# Interface replacements in a minibinder against an Immunity protein 40 domain

The target is an Immunity protein 40 domain-containing protein from the Rhizobium/Agrobacterium group.

Target sequence: MQIIWSDKADRILAVGVWLGPERSNWALTKEQVLNAIGELRDADIVILGGDVLSGPDKCFRDTYANWYFEPSTSCIDSDAVLASALKASSYVRNYPDDDAYFVIVTSDA

Starting binder sequence: SLAEKFASREEFERKYRVAEEAVEKLRKVGQTDAADFVEMILSMKPAKLSPAAVTVYLLFALRKYLEKAKKEGDEEAIKVYEEALKEIRQ

Predicted structure:
Amino acid sequence: MQIIWSDKADRILAVGVWLGPERSNWALTKEQVLNAIGELRDADIVILGGDVLSGPDKCFRDTYANWYFEPSTSCIDSDAVLASALKASSYVRNYPDDDAYFVIVTSDA
Amino acid sequence: SLAEKFASREEFERKYRVAEEAVEKLRKVGQTDAADFVEMILSMKPAKLSPAAVTVYLLFALRKYLEKAKKEGDEEAIKVYEEALKEIRQ
């Protein structure tokens, strides 16, 4: 299997819908992504941001809604991991379309 | 932040244009390596590079080269990087 982010991050994110080789990522439902965010945090992986797609899963469309997390330093530490997970989960919980899909951008921590 | 508005296609396109302008300015002040790297990021069209990924990759690249410019004391380059970072972070 080709690595997209890291072996661990890919296993966590692969519960979502594969978006094909052009996007090289997965789209996760709200429930899936909230669980994945927790697992990424527990794996010490910084969540750099994410993008929102509208469904259904066979007709994904770009919304261009997104968030990003800019670490204060180039060194990844536990504070950055926790802060990035908090920002991601907060964004997802506050996103007004409960049927949206979320695409995660990680660091390979 | 929770108070931050959700981004839009227009906001993504604005950041793309800020980066394109930064490439032009960076070449004029001799920052060829940085300009080439930013241009490579921009060549990964939205179908291959998401709006979030574009933003983060631009921020990381510009921060890296800003740090180098500060160490070298290149005041013209520093100004270009800082303006671009400010515009992308909005």

Nothing here rests on measurement; every structure and outcome is a prediction.

## Ala47→Glu and Pro51→Trp

Making the binder replacements Ala47→Glu and Pro51→Trp is expected to reduce affinity. Loop residue Ala47 only grazes target Glu22 and Arg23, whereas Glu47 forms a backbone hydrogen bond to Arg23. In helix 4, Trp51 keeps proline's packing against target Tyr64 and Asn66 and adds hydrogen bonds to Asp51 and Asp62. These added contacts do not explain the loss, and the starting design remains the running best.

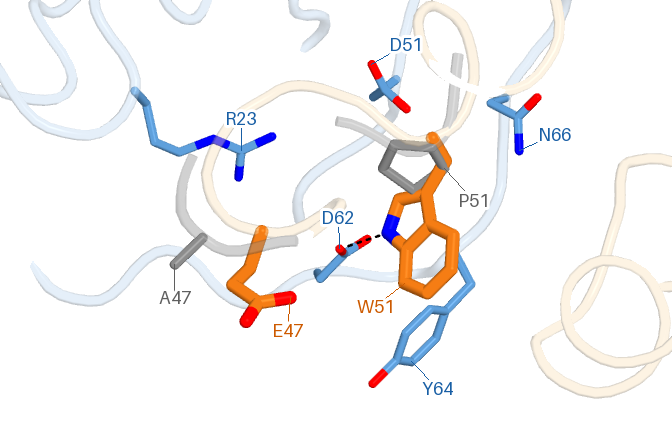
Pro51→Trp and Ala47→Glu, with old side chains gray, new ones orange, and target Arg23, Asp51, Asp62, Tyr64 and Asn66 blue. The close-ups each come from a single predicted structure, whose polar contacts are dashed; a bond that most other predictions lack is treated as absent in the text.

## Phe6→Tyr

Phe6→Tyr, in helix 1, is predicted to be neutral. Phenylalanine lies against target Tyr91, Tyr95 and Pro96, a ring-rich patch suited to a nonpolar aromatic group. Tyrosine holds no lasting contact, so this packing may contribute little in the starting design.

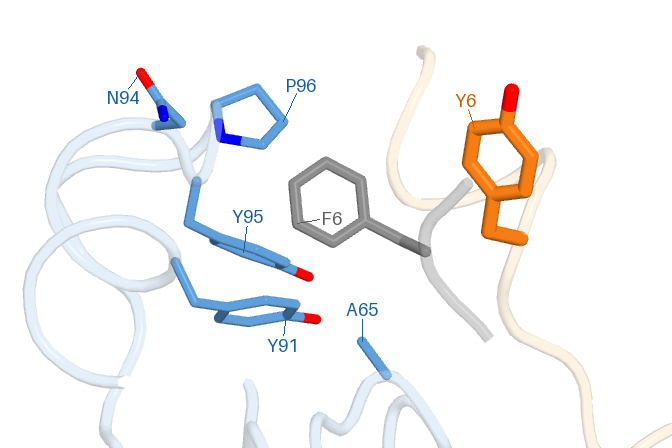
Phe6→Tyr with target Tyr91, Asn94, Tyr95 and Pro96.

## Arg9→Trp and Arg89→Asp

With Arg9→Trp and Arg89→Asp, the modelled interface deteriorates. Arg9 in helix 2 rests on target Tyr64, and Arg89 in helix 5 forms a salt bridge with target Glu70. Neither new residue keeps a stable contact, and the binder sits differently. Aspartate may be repelled by Glu70, although either replacement could be responsible.

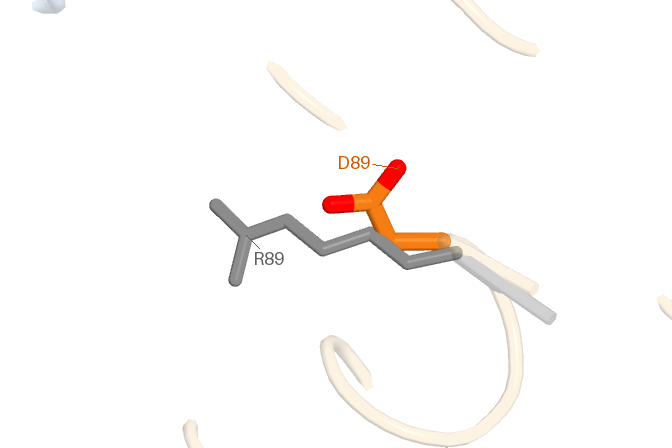
Arg89→Asp, with the old binder superimposed on the new pose.

## Ala52→Val and Arg63→Leu

The mutant carrying Ala52→Val and Arg63→Leu, both in helix 4, is much less likely to bind, by the model. Ala52 fits against target Gly50 and Asn66, its backbone hydrogen-bonded to Asp51. Valine preserves this and also presses on target Asp51 and Tyr68.

Arg63 makes a salt bridge with target Glu70 and a hydrogen bond to the Pro71 backbone; leucine can make neither and simply leans on Pro71. Binder Phe6 also leaves target Tyr91 and Tyr95. Lost charge pairing is a plausible cause, but crowding by valine cannot be excluded.

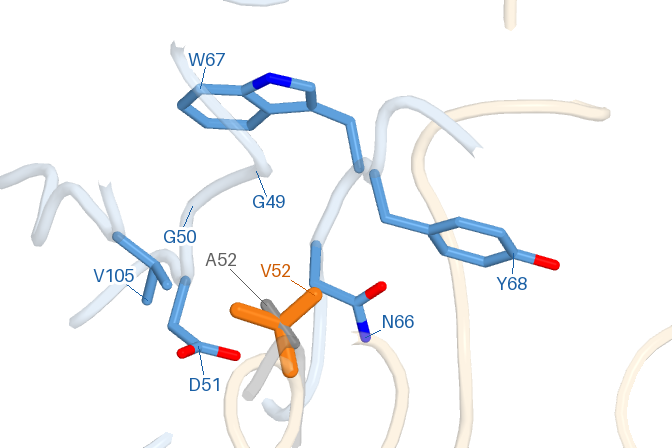
Ala52→Val among target Gly49, Gly50, Asp51, Asn66 and Tyr68.

## Tyr57→Gln and Arg63→Lys

Tyr57→Gln with Arg63→Lys is expected to leave affinity about the same. In helix 4, Gln57 gives up a faint contact with target Trp5, while Lys63 reproduces arginine's interactions with target Glu70 and Pro71. Binder Phe6 slips off target Tyr91. A long, positively charged side chain seems sufficient at position 63.

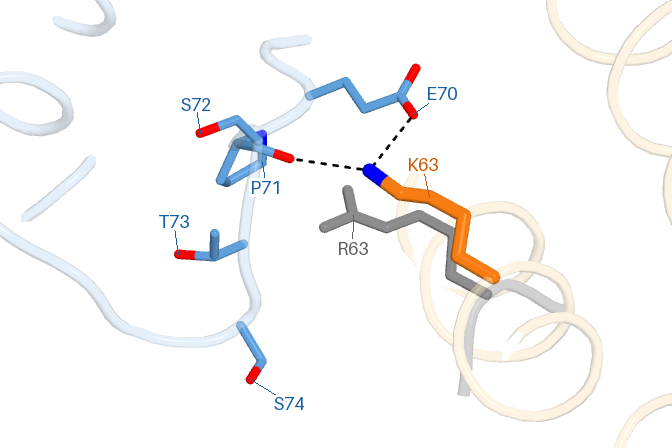
Arg63→Lys beside the target loop from Glu70 to Ser74.

## Leu2→Ala

The modelled interface is about as good after Leu2→Ala. Shortening this helix 1 side chain removes its contact with target Asn94, which suggests that the contact is dispensable.

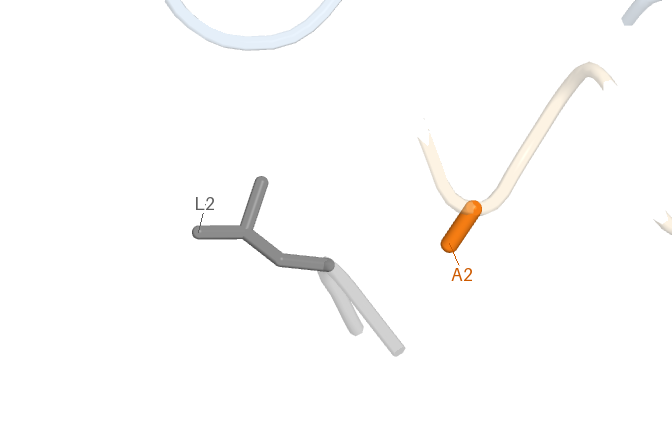
Leu2→Ala, with the old binder overlaid on the new pose.

## Val56→Tyr

Val56→Tyr is predicted to be deleterious. Valine, in helix 4, sits against target Leu48, and tyrosine reaches Phe69 as well. However, binder Leu59 loses target Glu70, and binder Phe60 loses target Leu48 and Pro71. The large ring probably keeps the rest of the helix from settling onto the target.

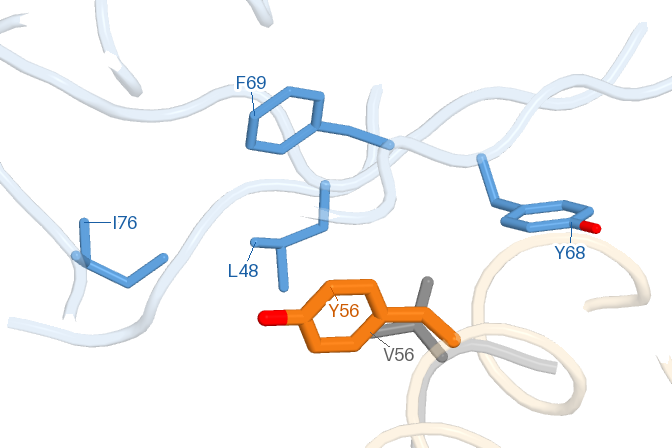
Val56→Tyr with target Leu48, Tyr68, Phe69 and Ile76.

## Phe12→Ile and Arg89→Tyr

Together, Phe12→Ile and Arg89→Tyr are expected to reduce affinity sharply. In helix 2, Phe12 packs against target Tyr64, which isoleucine only brushes, and binder Pro51 loses its packing there too. Tyr89 trades the salt bridge with target Glu70 for contact with Tyr68. The new aromatic contact apparently cannot offset the combined losses.

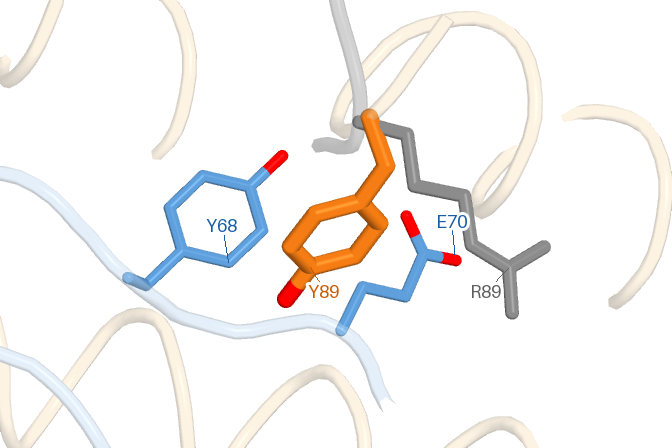
Arg89→Tyr near target Tyr68 and Glu70.

## Arg63→Val and Arg89→Asp

Combining Arg63→Val with Arg89→Asp is predicted to be strongly deleterious. The model cannot place this mutant reliably, so its contacts are unknown. Both arginines pair with target Glu70 in the running best, and removing them while adding a negative charge plausibly turns attraction into repulsion.

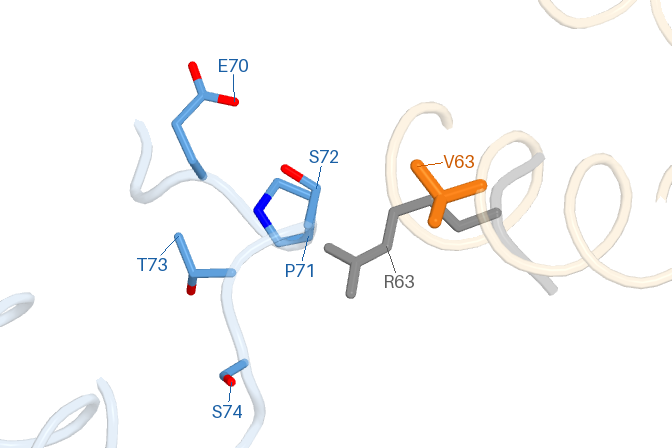
Arg63→Val with target residues Glu70 through Ser74.

## Ala7→Leu and Val56→Leu

The modelled interface deteriorates greatly with Ala7→Leu and Val56→Leu. Loop residue Ala7 skims target Tyr64, Ala65 and Asn66, but Leu7 finds no lasting partner. Leu56 keeps target Leu48 and adds Tyr68, while binder Phe60 again loses Leu48. This echoes Val56→Tyr and suggests limited room at position 56, though Leu7 may share the blame.

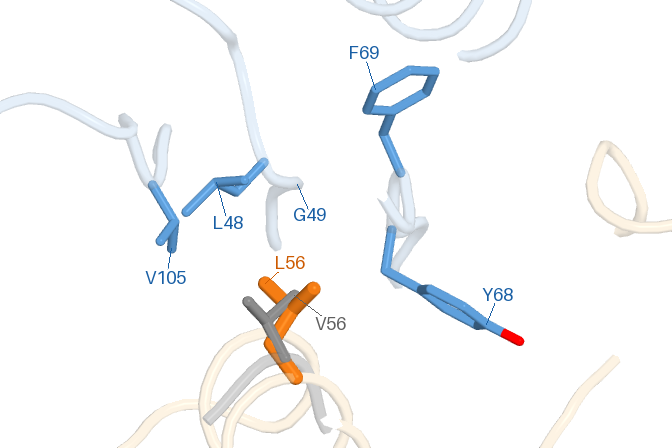
Val56→Leu amid target Leu48, Gly49, Tyr68, Phe69 and Val105.

## Thr55→Ile and Phe60→Lys

A mutant with Thr55→Ile and Phe60→Lys in helix 4 is, by the model, about as likely to bind as the running best, still the starting design. Isoleucine meets target Tyr68 as threonine does. Lysine abandons phenylalanine's packing against target Leu48 and Pro71, and binder Phe6 gains target Asn94. Either Phe60 matters little, or the other changes compensate.

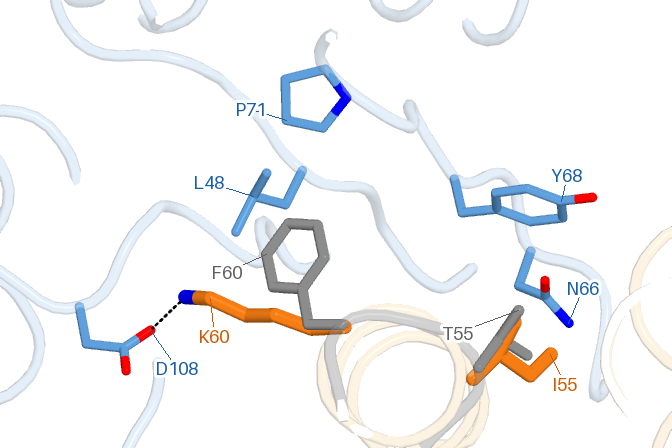
Thr55→Ile and Phe60→Lys with target Leu48, Asn66, Tyr68 and Pro71.

## Lys45→Tyr and Leu58→Thr

Lys45→Tyr with Leu58→Thr is predicted to be beneficial, and this mutant becomes the running best. Loop residue Lys45 has no stable partner, and tyrosine only grazes target Tyr64. Position 58, in helix 4, holds no steady contact in either form. Binder Phe6 gains target Asn94, while binder Phe12 and Pro51 lose their packing against Tyr64. These shifts do not explain the gain, and neither replacement can be credited alone.

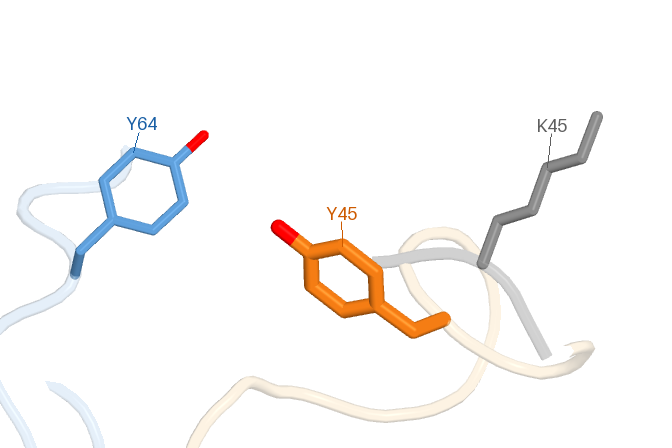
Lys45→Tyr beside target Tyr64.

## Ile88→Phe

Adding Ile88→Phe is expected to enhance affinity, so it joins the running best. In helix 5, isoleucine lightly touches target Tyr68, whereas phenylalanine has no persistent target contact. Elsewhere, binder Pro46 gains a backbone hydrogen bond to target Arg23, and binder Lys48 settles against target Glu22. Binder Ala53 and Val56 lose target Val105 and Tyr68, respectively. The benefit may be indirect, perhaps through altered packing within the binder.

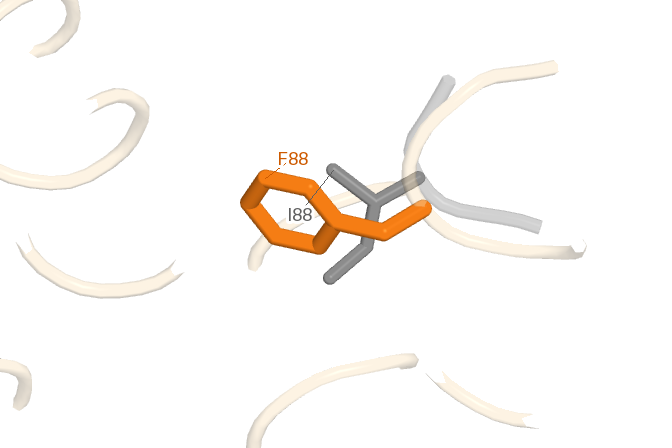
Ile88→Phe in the binder.

## Tyr45→Phe

Predicted affinity hardly changes with Tyr45→Phe. Without the hydroxyl, the ring goes from grazing target Tyr64 to packing against it, and binder Phe12 and Pro51 return there too. The bond from binder Pro46 to target Arg23 disappears, possibly cancelling those gains. The running best keeps Tyr45.

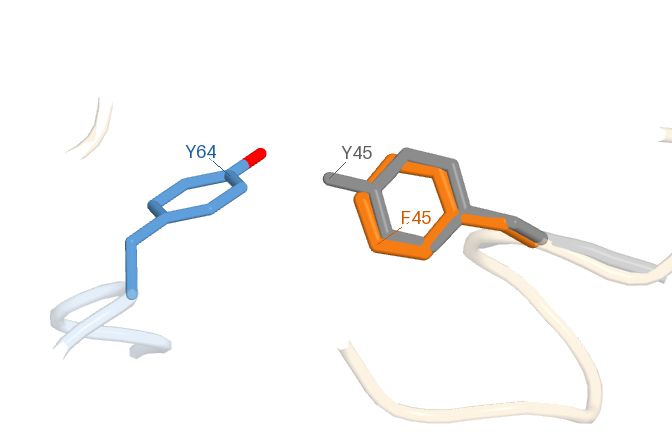
Tyr45→Phe next to target Tyr64.

## Tyr57→Trp and Arg63→Lys

Tyr57→Trp and Arg63→Lys make the design less likely to bind, by the model, and are not kept. Tryptophan loses tyrosine's light contacts with target Trp5 and Val105, while Lys63 again preserves the interactions with target Glu70 and Pro71. Since lysine is tolerated alongside Gln57, suspicion falls on tryptophan's bulk, although the background now differs.

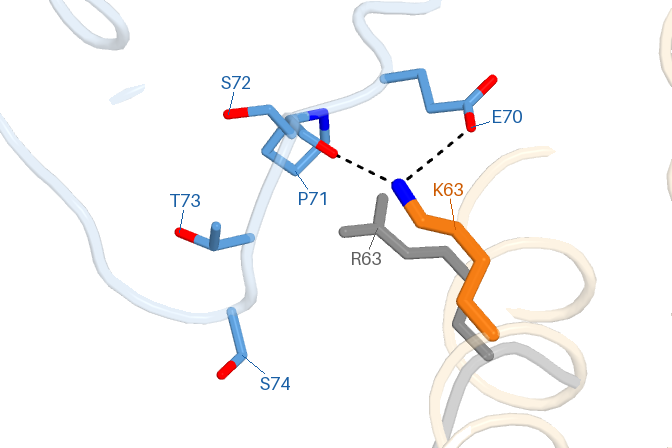
Arg63→Lys with target Glu70, Pro71, Ser72, Thr73 and Ser74.

## Ala7→Gly and Pro51→Ile

With Ala7→Gly and Pro51→Ile, the modelled interface improves greatly, and both are carried forward. Ala7 has no stable contact at this stage, whereas glycine lightly meets target Tyr64, Ala65 and Asn66. Ile51 turns proline's glancing contacts into packing against target Tyr64 and Asn66 and a backbone hydrogen bond to target Asp51. Binder Phe6 gains backbone hydrogen bonds with target Asn66 and Tyr91, and binder Ala52 reaches target Gly49.

Glycine's small size and flexibility may let the neighbouring backbone approach, while isoleucine supplies the backbone NH that proline lacks. Trp51 also bonds to target Asp51 in a mutant that fares worse, so that bond alone does not guarantee a gain. The shares of Gly7 and Ile51 remain unresolved.

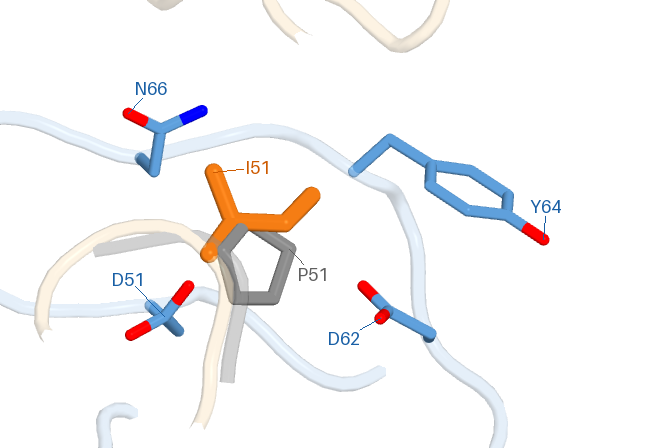
Pro51→Ile with target Asp51, Asp62, Tyr64 and Asn66.

## The final design and what the predictions favor

The overall best design carries Ala7→Gly, Lys45→Tyr, Pro51→Ile, Leu58→Thr and Ile88→Phe. It is predicted to be far more likely to bind than the start, and its interface is modelled with confidence.

Final binder sequence: SLAEKFGSREEFERKYRVAEEAVEKLRKVGQTDAADFVEMILSMYPAKLSIAAVTVYTLFALRKYLEKAKKEGDEEAIKVYEEALKEFRQ

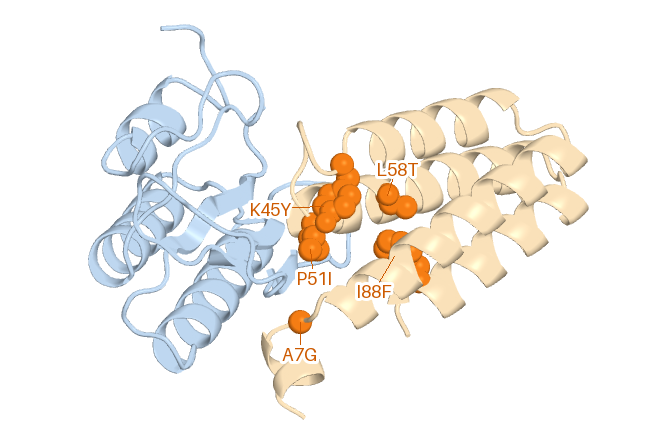
The final complex, with the target pale blue, the binder pale orange and side chains that differ from the start as orange spheres.

Helix 4 carries most of the interface. The predictions favor positive side chains at binder positions 63 and 89, facing target Glu70; every mutant that removes either charge fares worse, though none does so in isolation. They also favor hydrogen bonds to target Asp51 from binder Ser50 and the backbone of Ile51 and Ala52, with compact nonpolar side chains at 52 and 56 against target Leu48 to Gly50.

Around this core, the favored design pairs Gly7 with Ile51, lays Phe6 on the target's Tyr91 and Tyr95 patch, and sets Arg9 against target Tyr64 and Thr55 and Leu59 against target Tyr68. An aromatic residue at 45 together with Thr58, and phenylalanine at 88, are favored for less clear reasons. Binder positions 2, 55 and 60 appear more tolerant. The predictions argue against aspartate at 89, extra bulk at 56 and, less certainly, leucine at 7 and tryptophan at 51 or 57.